User: The target is a bacterial phage associated protein.

Target sequence: MENGQRNKRFPLEKRIFYLEHSGRYLMICALSDYSQNKHTVVMANFIYPDEKTDWRNLDDLFNELVLEELQASFMDWYPTVEEAINRHLEDFS

Starting nanobody, numbered sequentially along the chain: DVQLQASGGGSVQAGGSLRLSCVASQNILEKSNNGWYRQVPGSQRERVALIKRENTYYAGSVEGRFTISRDNAKNSIYLQMNNLKPEDSAVYYCRALSFGNYWGQGTQVTVSS

The two are predicted to dock like this:
Amino acid sequence: MENGQRNKRFPLEKRIFYLEHSGRYLMICALSDYSQNKHTVVMANFIYPDEKTDWRNLDDLFNELVLEELQASFMDWYPTVEEAINRHLEDFS
Amino acid sequence: DVQLQASGGGSVQAGGSLRLSCVASQNILEKSNNGWYRQVPGSQRERVALIKRENTYYAGSVEGRFTISRDNAKNSIYLQMNNLKPEDSAVYYCRALSFGNYWGQGTQVTVSS
Repeated sequence: MENGQRNKRFPLEKRIFYLEHSGRYLMICALSDYSQNKHTVVMANFIYPDEKTDWRNLDDLFNELVLEELQASFMDWYPTVEEAINRHLEDFS
Repeated sequence: DVQLQASGGGSVQAGGSLRLSCVASQNILEKSNNGWYRQVPGSQRERVALIKRENTYYAGSVEGRFTISRDNAKNSIYLQMNNLKPEDSAVYYCRALSFGNYWGQGTQVTVSS
């Protein structure tokens, strides 16, 4: 549960989470808006430890999707980042 | 892997209509953030229309003229483009966001005056 007073100076925060799932890692890229106390998953990608990952491309995609959302909101937002992550996993499990 | 295949492009005169189709190789489109983007050479891709579940988004330049839809039974999304303008000429790409970022190959739309 997020504290609504957190980060008044920096109301938007990009967050990256890694979850181990069946011998693979799922990279979850989230956006937290502390001014409205809401959170969303922007993108999620499987990461394979034995493969070369194009990290620059993933970073560019994350930034592009954040900008798209800020210009015209379309994503589903939730009261906590944990809820946003859980909902995303349920939708694609 | 998920693969997307876009089709339905072509040439049409201004005022005409086209319908783009995008078929997914797996049943992921119902809950994913799906849509159509377009690109002219030398420019960044522009977001045209999105659909997720029952919610839709349209770029202001196409609102009222374009309609995005999804047919879950066919694993497909569509873009109905009406009252086409020369400014709509571009390569159109479909996209799905789920546990990955998947793009279809482009389909060319050309609208002549």

Expert: All structures and binding effects here are model predictions, not experimental findings.

User: The first candidate changes the binder's R to Y at position 53, L to I at position 97 and G to L at position 100. How does it fare against the starting design?

Expert: It is predicted to fare far worse. In the starting binder, R53 forms a salt bridge with target D91, L97 rests against target L65, and G100 shares a backbone hydrogen bond with target A44. The candidate has no reliable pose, and no single change can be blamed.

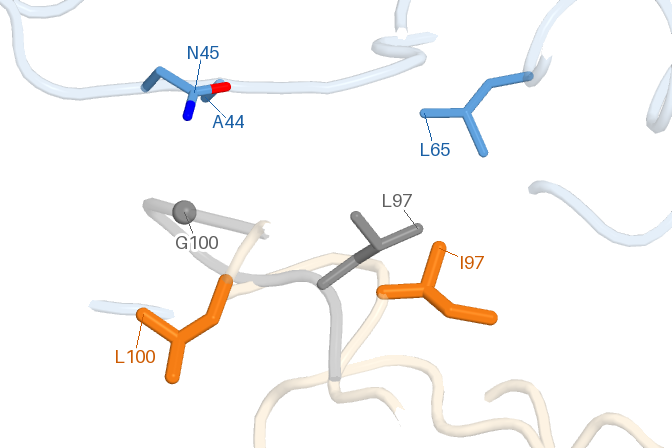
G to L at position 100 and L to I at position 97 are overlaid on the earlier pose, with old side chains gray, new ones orange and target A44, N45 and L65 blue. Dashes in these pictures mark polar contacts in a single prediction; the discussion ignores those that don't recur across predictions.

User: Does L to E at position 97 strengthen or weaken the complex?

Expert: Neither, by prediction. The leucine's packing against target L65 goes, and the glutamate only grazes target V42, M43 and F92. New hydrogen bonds from binder F99 and N101 to target F46 and N45 may offset this and losses elsewhere. The running best keeps L97.

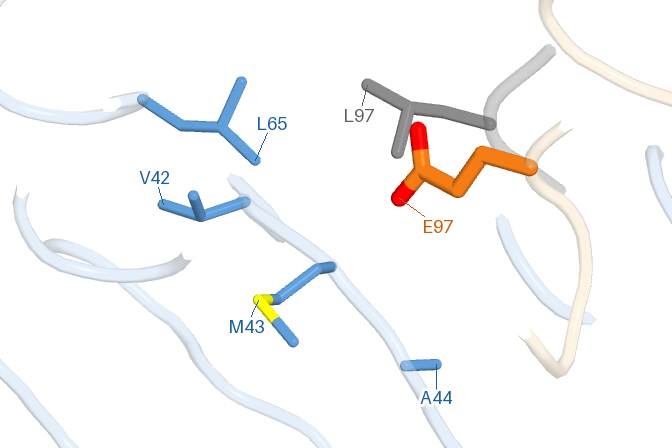
L to E at position 97 is shown with target V42, M43, A44 and L65.

User: Should I prioritize K to D at position 31?

Expert: No, predicted binding falls sharply. Binder K31 lies against target D91, and with aspartate there the binder cannot be placed with confidence. Bringing two negative charges together is a plausible cause.

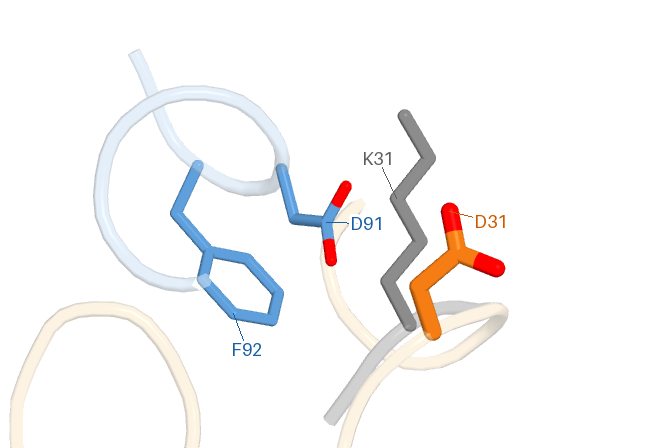
K to D at position 31 is shown with target D91 and F92.

User: Does R to W at position 53 improve complementarity?

Expert: No, modelled binding worsens. Binder R53 pairs with target D91, although it also sits near the positive target R87. Tryptophan gives no dependable pose, so perhaps losing the salt bridge costs more than relieving the repulsion gains.

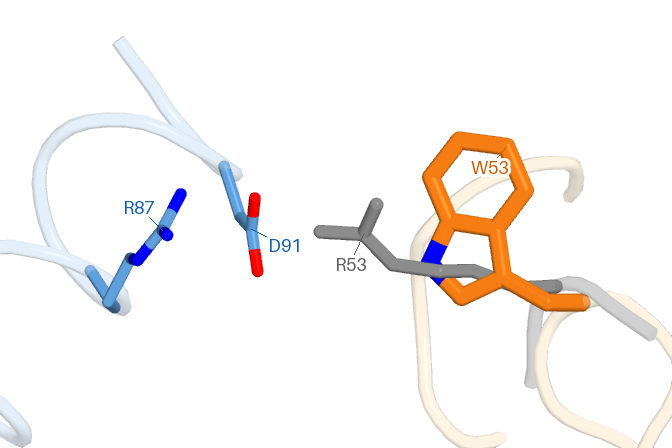
R to W at position 53 appears beside target R87 and D91.

User: Is it bad news to combine N to D at position 33, S to Y at position 98 and G to H at position 100?

Expert: Yes, very bad news for predicted binding. Binder N33, S98 and G100 meet target F74, F92 and A44, respectively. The candidate's placement is uncertain, so contacts cannot tell us whether the added charge or the added bulk is responsible.

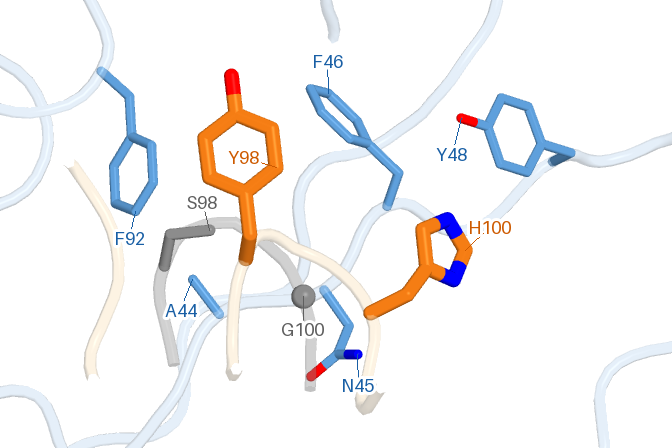
G to H at position 100 and S to Y at position 98 appear with target A44, F46 and F92.

User: Does S to D at position 98 do anything to binding at all?

Expert: Yes, it is expected to weaken it. Binder S98 sits against target F92, and the aspartate version finds no convincing pose. A carboxylate may be costly to shield from water beside that aromatic ring.

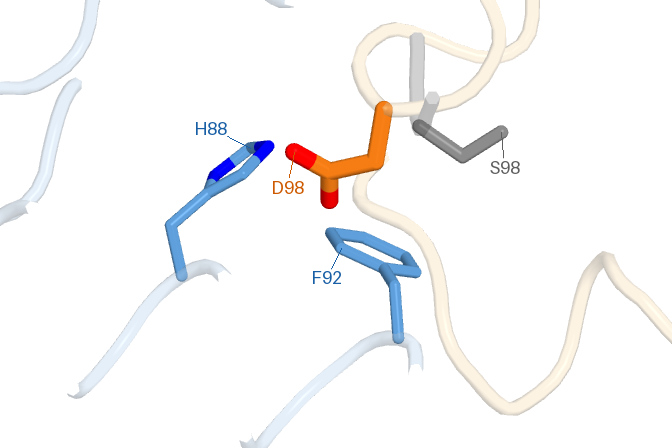
S to D at position 98 is overlaid on the earlier pose near target H88 and F92.

User: How does Y to N at position 57 fare against the running best?

Expert: It fares far better in the predictions and becomes the running best. In CDR2, binder Y57 touches target A72 and F74, while asparagine keeps only A72. Elsewhere, binder I28 reaches target F92, binder K31 forms a salt bridge with target D91, and binder N33 hydrogen-bonds to target E69. Binder Y37 and R47 give up some contact with target E68. The smaller side chain may let the binder settle more favorably.

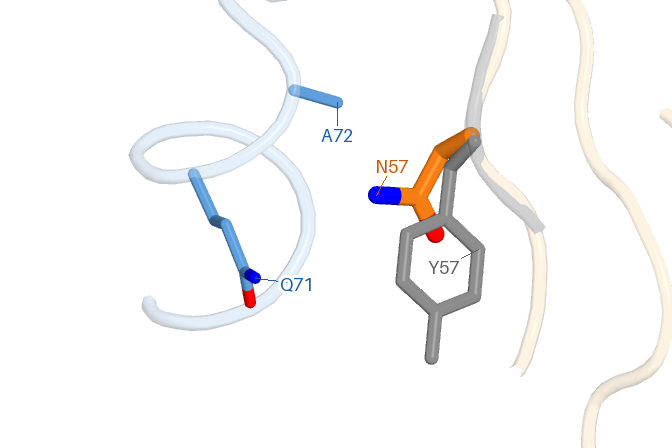
Y to N at position 57 is shown near target Q71 and A72, with the old binder overlaid on the new pose.

User: Do L to M at position 50, S to G at position 98 and G to Y at position 100 strengthen or weaken the complex?

Expert: They weaken the modelled complex. Binder M50 keeps leucine's contacts with target E68 and F74, but binder G98 loses a backbone hydrogen bond to target H88 and most contact with target F92. Binder Y100 trades the backbone bond with target A44 for one to target F46, and lies against target N45 and F46. The individual effects cannot be separated.

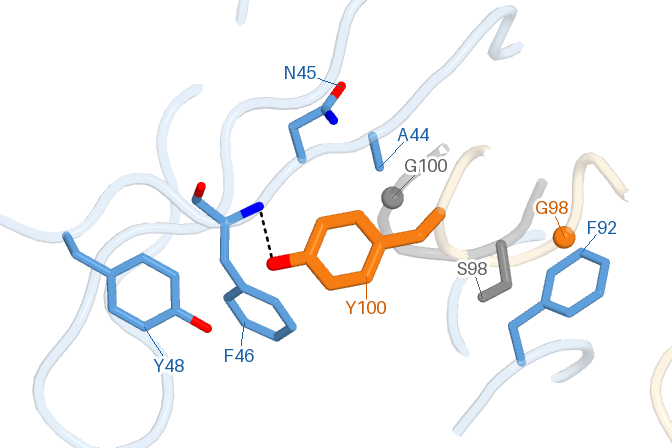
G to Y at position 100 and S to G at position 98 appear with target A44, N45, F46 and F92.

User: Should I prioritize I to V at position 28, S to T at position 32 and L to Y at position 50?

Expert: No, computed binding drops steeply. Both CDR1 positions let go of target F92, and binder Y50 keeps target F74 but loses E68. The binder shifts, gaining a salt bridge to target E64 while losing its salt bridge to target D91 and hydrogen bond to target E69. Any of the changes could drive that movement.

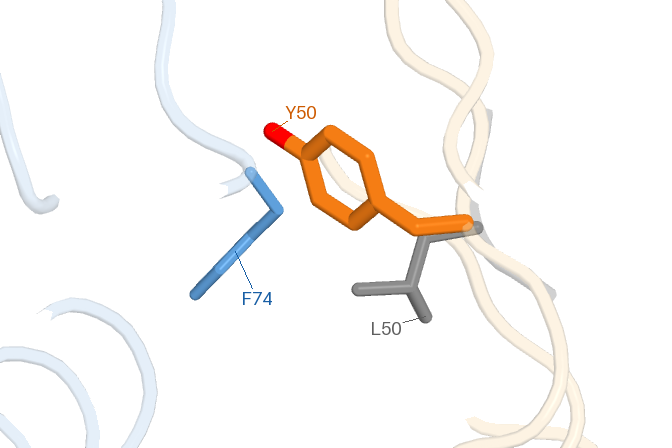
L to Y at position 50 is shown near target F74, with the old binder overlaid on the new pose.

User: Do N to S at position 55, G to L at position 100 and N to V at position 101 improve complementarity?

Expert: Yes, predicted binding improves, and all three join N57 in the running best. Binder L100 replaces glycine's backbone hydrogen bond with packing across target A44, N45 and F46. Binder V101 still meets target L61, now with a nonpolar side chain. Binder S55 stays against target F74 but drops a hydrogen bond to the target S73 backbone, and binder R45 gains a salt bridge with target E64.

Better hydrophobic coverage by CDR3 may explain the gain, though no change is isolated. L100 also appears in the much poorer first candidate, so its company evidently matters.

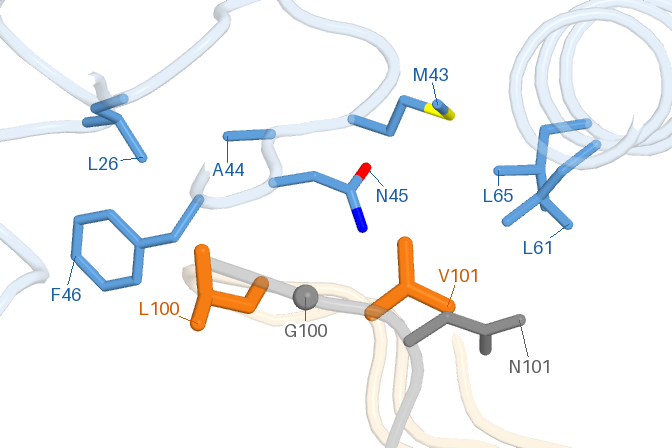
G to L at position 100 and N to V at position 101 appear with target A44, N45, F46 and L61.

User: Are L to D at position 50, F to K at position 99 and L to T at position 100 bad news?

Expert: Yes, expected binding is far weaker, with no trustworthy pose. Binder L50 covers target E68 and F74, binder F99 nestles among target L26, F46, H88, L89 and F92, and binder L100 lies along target A44 to F46. Charged or polar replacements probably suit these largely nonpolar surfaces poorly.

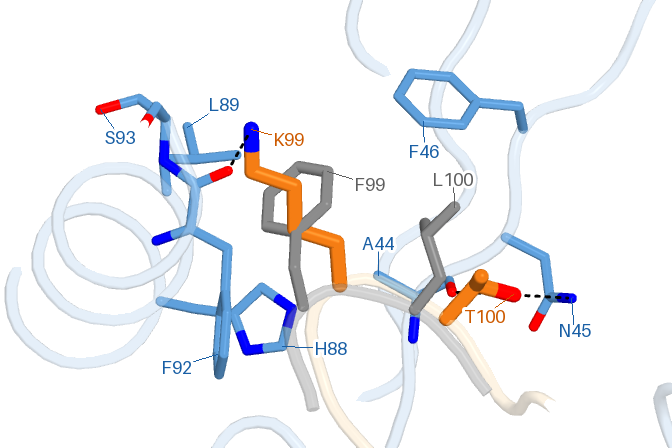
F to K at position 99 and L to T at position 100 appear with target A44, F46, H88, L89 and F92.

User: Does R to F at position 95 affect binding at all?

Expert: Yes, it greatly weakens predicted binding. Binder R95 forms a salt bridge with target E68, whereas phenylalanine makes no lasting contact. Hydrogen bonds from binder N33 and Y37 to the same acidic patch also disappear. Binder R47 picks up a salt bridge to target E68, but apparently cannot replace that network.

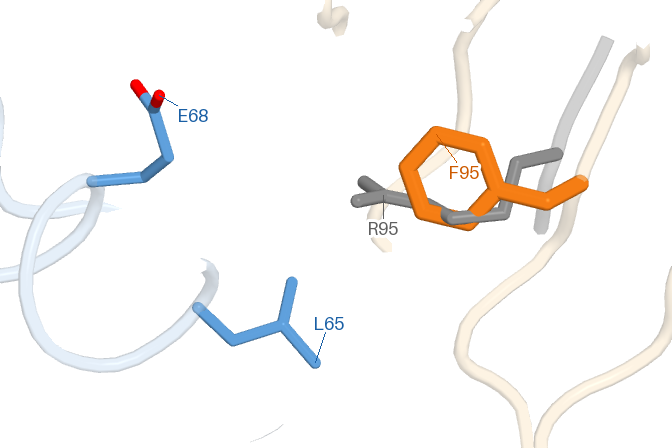
R to F at position 95 is shown with target L65 and E68.

User: How does L to V at position 50 compare with the running best?

Expert: It is predicted to fare about equally. Valine touches target E68 and F74 just as leucine does, suggesting that a smaller nonpolar side chain suffices. The running best keeps L50.

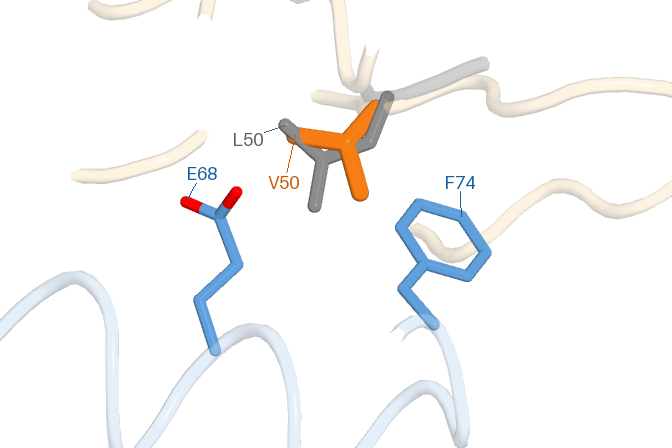
L to V at position 50 appears beside target E68 and F74.

User: Do N to L at position 57, S to Y at position 98 and L to A at position 100 strengthen or weaken the complex?

Expert: They weaken it greatly, by prediction. Binder L57 adds target Q71 to its contact with A72, and binder Y98 engages target F92 where serine only brushes H88. However, binder A100 gives up most of leucine's packing, binder F99 loses target H88, and the salt bridge to target E64 breaks. Those losses seem to outweigh the new contacts.

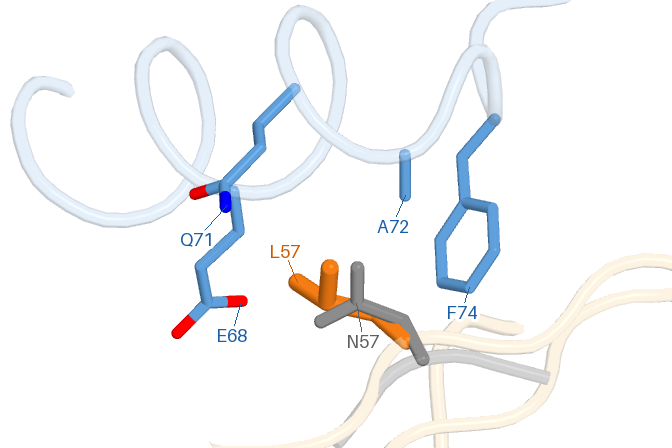
N to L at position 57 is shown with target E68, Q71, A72 and F74.

User: Should I prioritize T to Q at position 56, L to F at position 97 and V to F at position 101?

Expert: No, modelled binding falls a long way. Binder position 56 still only skims target F74, position 97 still meets target M43 and L65, and position 101 still meets target L61, so these contacts explain little. The larger rings may displace their neighbors, since contacts with target H88 and E64 are lost.

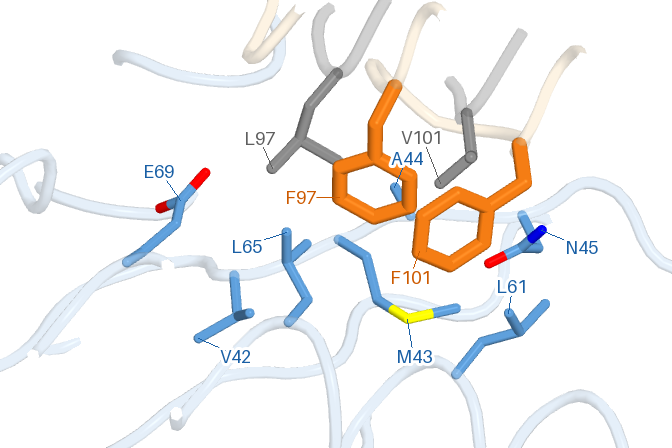
L to F at position 97 and V to F at position 101 appear with target M43, L61 and L65.

User: Does F to S at position 99 improve the fit?

Expert: No, computed binding worsens. Serine retains the backbone hydrogen bond to target H88 and contact with target F92, but loses the ring's packing against target L26, F46, H88 and L89. It probably leaves that hydrophobic pocket underfilled.

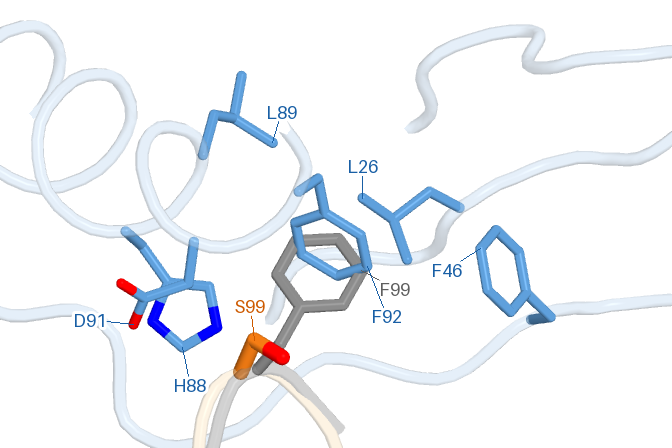
F to S at position 99 is shown among target L26, F46, H88, L89 and F92.

User: Are L to M at position 50, R to K at position 53 and S to G at position 55 bad news?

Expert: Yes, predicted binding is far worse. Binder M50 holds target F74 but loses E68, binder K53 fails to keep arginine's salt bridge with target D76, and binder G55 loses serine's contact with target F74. Binder N33 also loses its hydrogen bonds to target E68 and E69. Together, these mild-looking changes appear to loosen CDR2's hold.

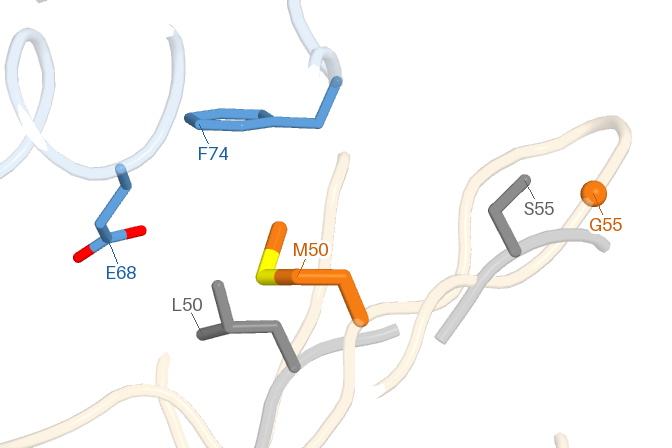
L to M at position 50 and S to G at position 55 appear with target E68 and F74.

User: Which design is best overall?

Expert: The one carrying Y to N at position 57, N to S at position 55, G to L at position 100 and N to V at position 101. It is predicted to bind far better than the starting design, with a confidently modelled interface.

Final sequence: DVQLQASGGGSVQAGGSLRLSCVASQNILEKSNNGWYRQVPGSQRERVALIKRESTNYAGSVEGRFTISRDNAKNSIYLQMNNLKPEDSAVYYCRALSFLVYWGQGTQVTVSS

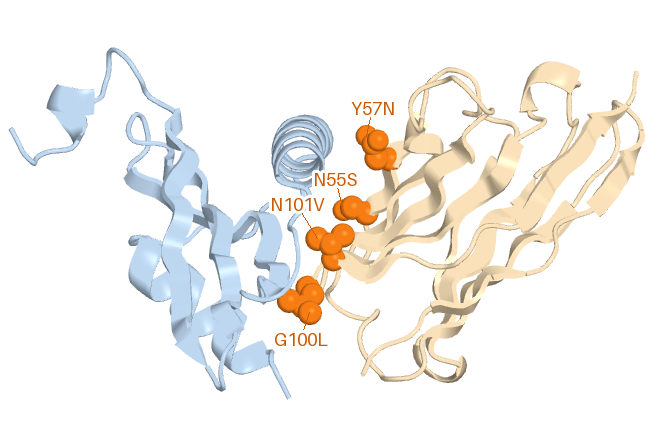
The whole final complex shows the target in pale blue and the binder in pale orange, with side chains that differ from the start as orange spheres.

User: What does this target want from a binder?

Expert: The predictions favor a hydrophobic stretch in CDR3. The ring of binder F99 fills the pocket around target L26, F46, L89 and F92, flanked by aliphatic residues: L97 on target M43 and L65, L100 along target A44 to F46, and V101 on target L61. Support for the last two comes only from combined changes, and position 97 tolerates glutamate in the starting design.

They also favor positive and polar partners for the target's acids: binder R95, N33 and Y37 around target E68 and E69, binder R45 at target E64, and binder K52 and R53 at target D76. Near target A72 and F74, they favor modest size, with asparagine over tyrosine at binder position 57 and leucine or valine at 50.

In the binder, they argue against aspartate at 31 or 98, aromatic replacements for R53 or R95, and serine in place of F99. Larger rings at 50, 97, 98 and 101 also merit caution, although those appear only alongside other changes.